Designing a nanobody against a Streptococcus DHHA1 domain-containing protein

Target sequence: AMSGIDATFVVSKNTQGYVSISARSRSKINVQRIMENMGGGGHFNLSAAQIKDLTVAEVTRKLNQEIIDEVIKKEEVIVE

Starting nanobody, numbered sequentially along the chain: EVQLVESGGGLVQAGGSLRLSCVASGITSSSLFMAWYRQPPGNERDWVATIVGSILMYADSVKGRFTVSRDNAKNTLYLQMNSLEPEDTATYYCWDDENEIWGQGTLVTVSS

The two are predicted to dock like this:
Amino acid sequence: AMSGIDATFVVSKNTQGYVSISARSRSKINVQRIMENMGGGGHFNLSAAQIKDLTVAEVTRKLNQEIIDEVIKKEEVIVE
Amino acid sequence: EVQLVESGGGLVQAGGSLRLSCVASGITSSSLFMAWYRQPPGNERDWVATIVGSILMYADSVKGRFTVSRDNAKNTLYLQMNSLEPEDTATYYCWDDENEIWGQGTLVTVSS
Repeated sequence: AMSGIDATFVVSKNTQGYVSISARSRSKINVQRIMENMGGGGHFNLSAAQIKDLTVAEVTRKLNQEIIDEVIKKEEVIVE
Repeated sequence: EVQLVESGGGLVQAGGSLRLSCVASGITSSSLFMAWYRQPPGNERDWVATIVGSILMYADSVKGRFTVSRDNAKNTLYLQMNSLEPEDTATYYCWDDENEIWGQGTLVTVSS
């Protein structure tokens, strides 16, 4: 197992042609908020989204931005 | 200037393993966001995996077979590739999002 990993996301394209994201976290990363921002939902540690009308590349870019925003936003709260 | 150099590619039989390395130089700190892409012969460059700090992202096609990791002390990004299949044949590229640069690529050929 890899120590120091807080969350993992898997991006796939389903048979109906829209893109699915599954997300799992250990304790520090709110994957529910990230997936809600992608149009999905779930629980703090286990969430998902399904996105239509975007390609895997477009979804991956949006997901990367949402992850970066979540990490930066958490650091801003801590520094406050 | 920042440069990325991939290594570790080669010819491997299906079911085999390879570990790719991407060494970053010219910057004193590692980018938060780094990724692996691959370009199969005659095709477009496809996303494989991303690491953002402690967060990992994978394309479904490689989940459970590939692992992305890094060693910040060595400014090196890794891709451990297990259970390789012929469709994994491609030139693998390292991407540094903060500096917006690609490496030269390292060729992986998986024979059946």

All structures and changes in binding described here are computed, and none has been checked by experiment.

1. What does L56Q/A59S do to the starting nanobody? Prediction: Binding stays about the same. Q56 keeps leucine's backbone hydrogen bonds to target A7 and F9 and adds a hydrogen bond to T8, without evident benefit. Residue 59 only grazes target V11 either way. The starting design remains the parent, the best design so far.

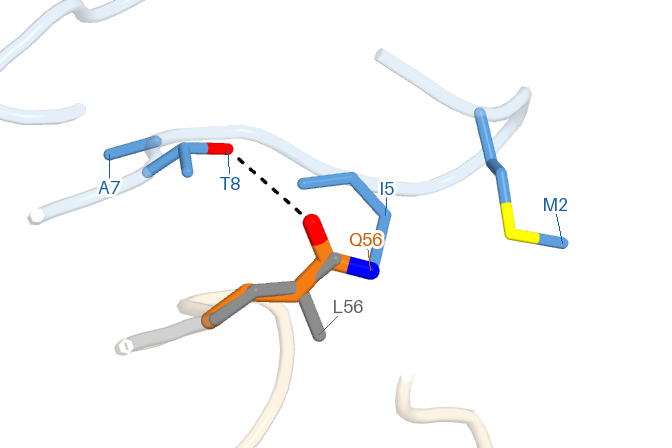
L56Q near target M2, I5, A7 and T8, with the old side chain gray, the new one orange and target residues blue. These views use one predicted model apiece and draw its polar contacts as dashes; the text follows the consensus of the predictions, so the two can differ.

2. How does F33W/A59G fare? Prediction: Binding is essentially unchanged, and the parent stays. In CDR1, the larger tryptophan rests on the same target helix residues as phenylalanine, N64 and I68. G59 merely brushes target V10 and V11.

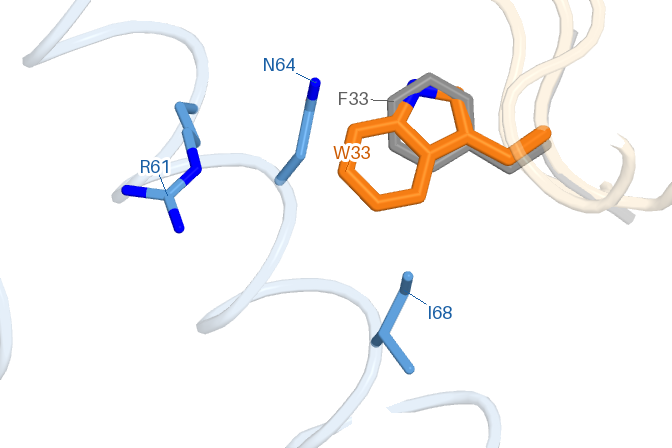
F33W beside target R61, N64 and I68.

3. What follows from S54V in CDR2? Prediction: The mutation is neutral and is not kept. Valine loses serine's side-chain hydrogen bond to target D6, but gains contact with G4 and I29 and a backbone hydrogen bond to A7. These changes may offset each other.

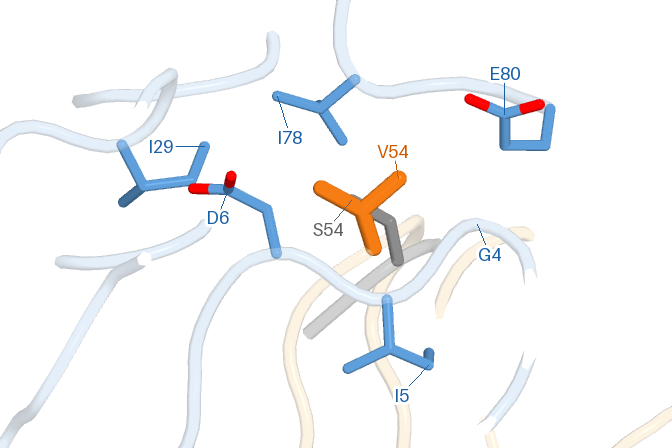
S54V with target G4, I5, D6 and I29.

4. What is the effect of G53R? Prediction: It is expected to improve binding. Glycine has no stable target contact, whereas arginine reaches from CDR2 to form a salt bridge with target E75. This charge pairing probably explains the gain, though binder I55 also picks up target V71. The candidate becomes the parent.

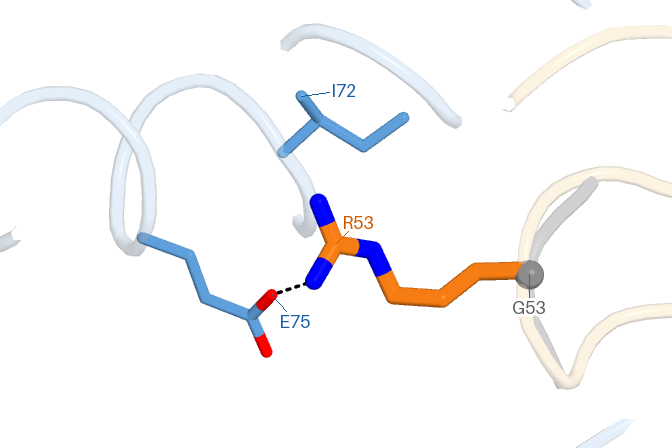
G53R with target I72 and E75.

5. What happens with V52I/I55V? Prediction: The pair is predicted to improve binding greatly. In the parent, V52 touches only target I72, while the longer I52 lies against N64, I67, I68 and I72. The smaller V55 keeps target A7, F9 and I67 but gives up V71, which binder R53 now meets. A better fit to this largely hydrophobic surface is plausible, though neither mutation can be credited alone. Both carry forward.

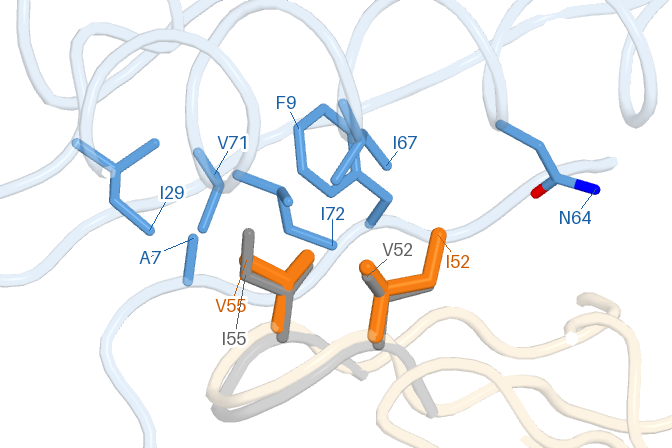
V52I/I55V among target A7, F9, N64, I67, V71 and I72.

6. Does F33N/S54N alter binding? Prediction: Not appreciably, so the parent stands. N33 trades packing against target N64 and I68 for a hydrogen bond to N64. N54 loses the side-chain hydrogen bond to target D6, but keeps the backbone one and touches G4.

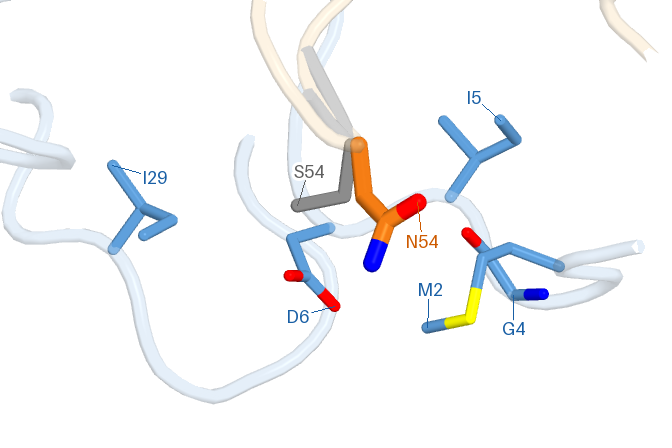
S54N near target G4, I5, D6 and I29.

7. How does F33V/E98D/E100D compare with the parent? Prediction: It binds about equally and is set aside. V33 keeps target I68 but loses N64, while binder L32 gains target I68 and binder M57 gains target T60. CDR3 positions 98 and 100 make no lasting target contact before or after.

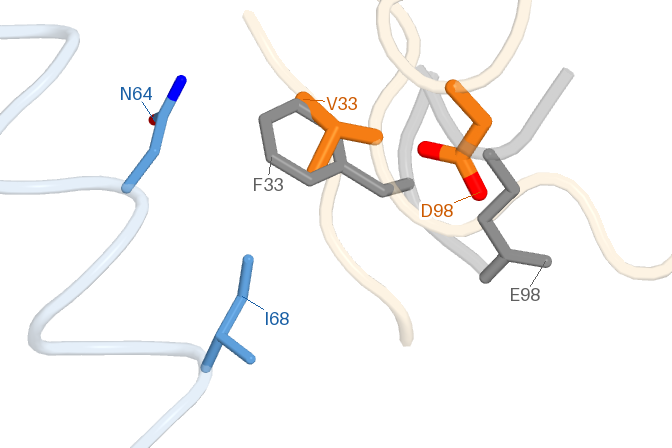
F33V and E98D, with target N64 and I68.

8. What comes of T50I/Y58M? Prediction: Binding holds level, and the parent is retained. I50, like threonine, scarcely reaches the target. M58 loses tyrosine's contact with target T8 but preserves the backbone hydrogen bonds to F9 and V11, which may matter more than the ring. Elsewhere the binder gains contacts with target I5 and I29 and loses others with V71 and F9.

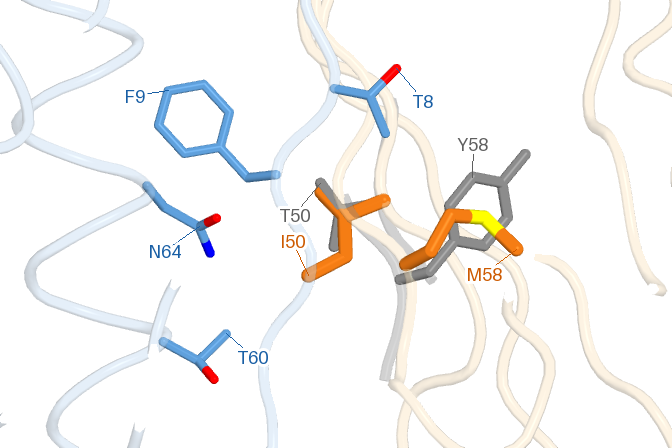
T50I/Y58M with target T8, F9, T60 and N64.

9. What about F33L/R53Q/M57L? Prediction: No clear change in binding results, and nothing is kept. L33 drops target I68, which binder L32 picks up, and L57 matches methionine's contacts. Q53 retains target V71 but loses the E75 salt bridge, while binder V55 gains target I29. The bridge thus seems dispensable in this combination.

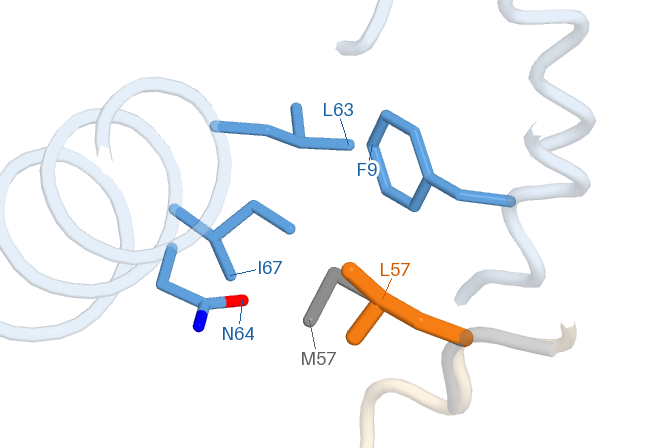
M57L beside target F9, L63, N64 and I67.

10. Where does L32I/I52V/V55I lead? Prediction: It is predicted to impair binding severely and is dropped. Residue 32 touches target I72 either way. V52 loses target N64, I67 and I68 and only grazes I72, while I55 regains target V71 as binder R53 loses it. Undoing the pair from candidate 5 is the likely cause.

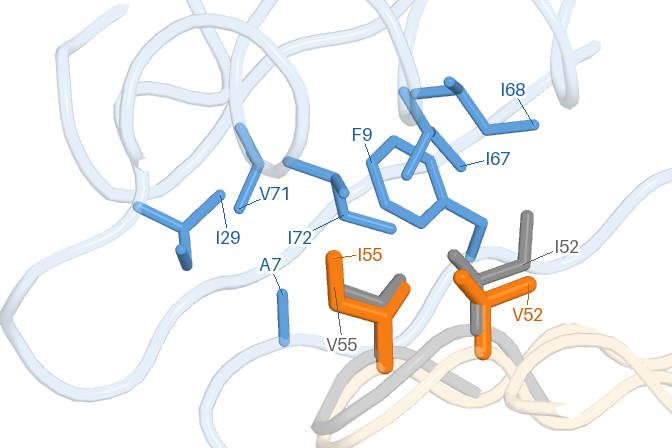
I52V and V55I among target A7, F9, I67, I68, V71 and I72.

11. What does E100R do? Prediction: Binding is much the same, and the parent continues. Neither side chain makes steady contact with the target, which probably explains why reversing this CDR3 charge matters so little.

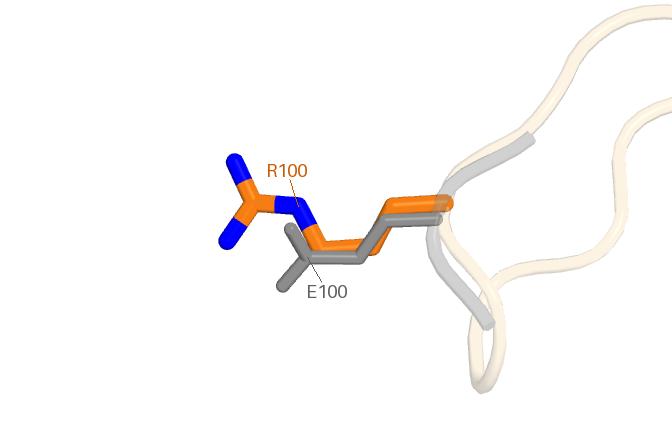
E100R, with no target residue near enough to draw.

12. How does V55L fare? Prediction: Leucine is expected to impair binding, so valine stays. L55 keeps target A7, F9 and I67 and adds I29 and V71, but binder L32 loses target I72. The extra bulk may shift neighboring packing, consistent with the poorer showing of designs carrying I55 in candidates 5 and 10's comparisons.

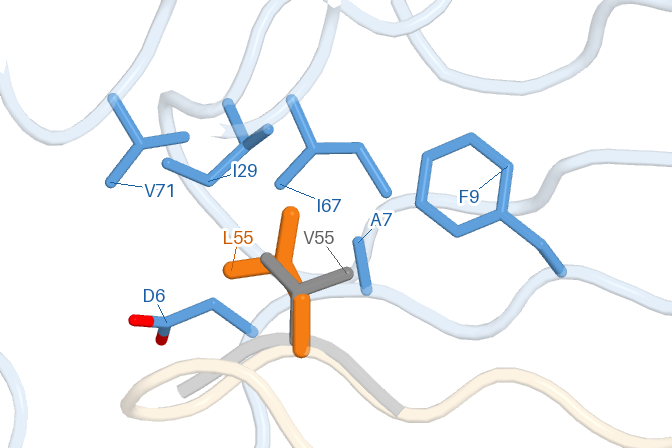
V55L with target A7, F9, I29, I67 and V71.

13. Does S54R make a difference? Prediction: Binding hardly moves, and the mutation is left behind. Arginine touches target G4 and D6 and keeps the backbone hydrogen bond to D6. Despite the opposite charges, no salt bridge replaces serine's side-chain hydrogen bond.

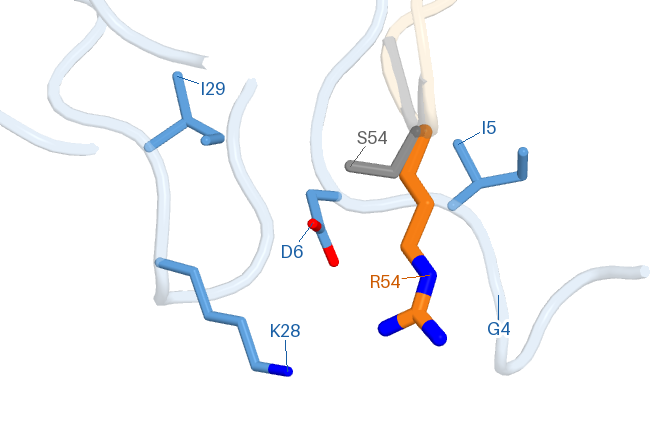
S54R near target G4, D6, K28 and I29.

14. What results from F33V/S54Y/M57I? Prediction: Together these are computed to improve binding, giving a new parent. Y54 gives up the side-chain hydrogen bond to target D6, but lies against K28 and I29 and adds a backbone hydrogen bond to A7. V33 loses target N64, and I57 loses target L63. Binder L32 moves from target I72 to I68, and binder V55 gains target I29. Tyrosine's broad ring may supply the gain, but its effect is not isolated.

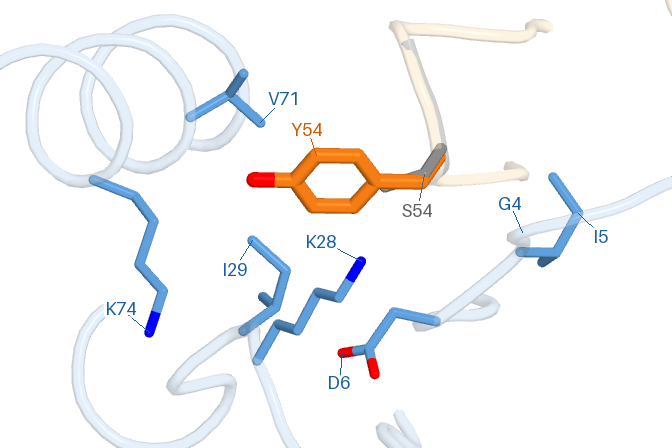
S54Y with target G4, D6, K28 and I29.

15. What happens with V33A/T50G? Prediction: Binding is comparable, and the parent is unchanged. A33 now only skims target I68, and G50 loses a faint contact with target N64. Binder L32 and I52 gain target I72, with L32 leaving I68, while binder W47 exchanges target V11 for N64. This rearrangement may compensate for the smaller side chains.

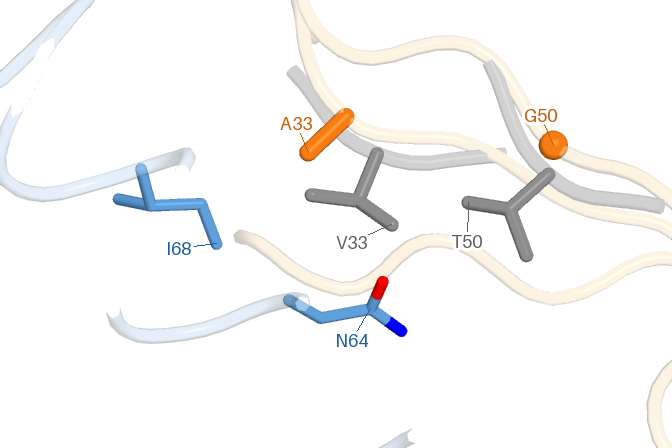
V33A/T50G beside target N64 and I68.

16. How does R53D/I57V compare? Prediction: The mutations are predicted to impair binding and are discarded. D53 still touches target V71, but puts a negative charge near E75 in place of the salt bridge. V57 loses target I67, and binder Y54 loses its contact with target I29 and backbone bond to A7. Since neutral Q53 is tolerated in candidate 9, repulsion, reduced packing or both are likelier causes than the missing bridge alone.

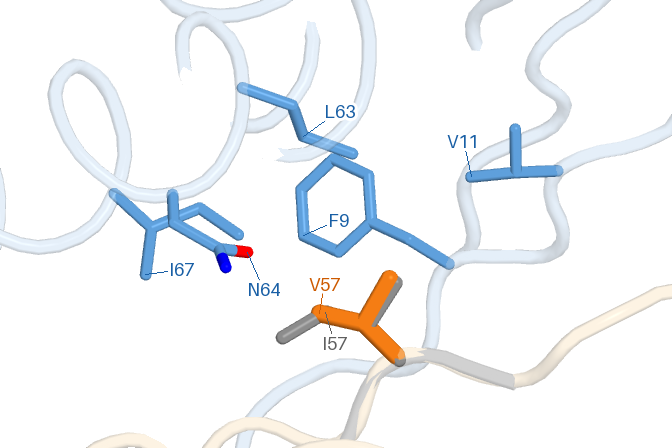
I57V near target F9, V11, L63, N64 and I67.

17. What is the effect of Y54A/I57Y/Y58F? Prediction: This candidate is expected to impair binding, so the parent stays. A54 loses target K28 and I29 and the backbone bond to A7. Y57 adds contacts with target V11, T60 and L63, plus hydrogen bonds to N64 and the T60 backbone. F58 preserves tyrosine's contacts. Losses at 54 or crowding at 57 could be responsible, but the two cannot be separated.

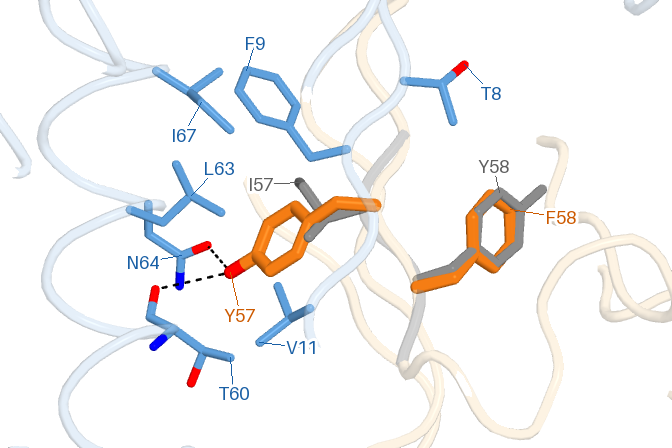
I57Y and Y58F among target T8, F9, V11, T60, L63, N64 and I67.

The best design is candidate 14, which carries F33V/V52I/G53R/S54Y/I55V/M57I and is predicted to bind far better than the starting nanobody.

Final sequence: EVQLVESGGGLVQAGGSLRLSCVASGITSSSLVMAWYRQPPGNERDWVATIIRYVLIYADSVKGRFTVSRDNAKNTLYLQMNSLEPEDTATYYCWDDENEIWGQGTLVTVSS

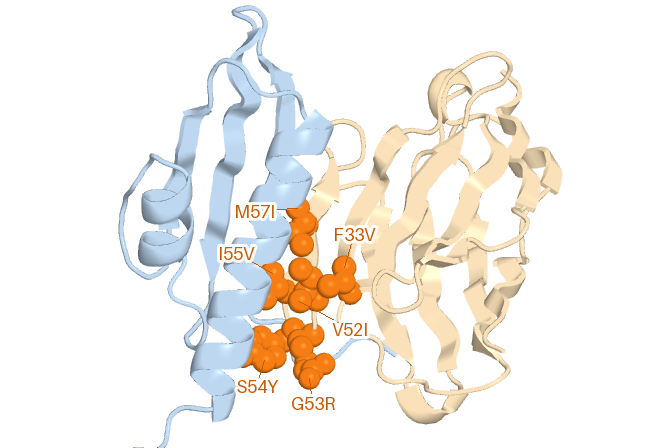
The final complex, with the target pale blue, the binder pale orange and side chains that differ from the start as orange spheres.

For this target, the predictions favor an interface carried by CDR2. The backbones of binder residues 54, 56, 58 and 60 hydrogen-bond along target D6, A7, F9 and V11, with supporting packing from binder L32, V33, W47 and K63. The preferred side chains are isoleucine at 52 against the target helix, compact valine at 55 against target A7, F9 and I67, and arginine at 53 facing target E75. Tyrosine at 54 and a medium-sized hydrophobic residue at 57 are also favored, though that evidence comes from combined mutations.

The predictions argue against leucine at 55 and the V52/I55 pairing. Less certainly, they disfavor a negative charge at 53, alanine at 54, and valine or tyrosine at 57. Binder positions 33, 50, 59, 98 and 100 appear tolerant of the mutations tried.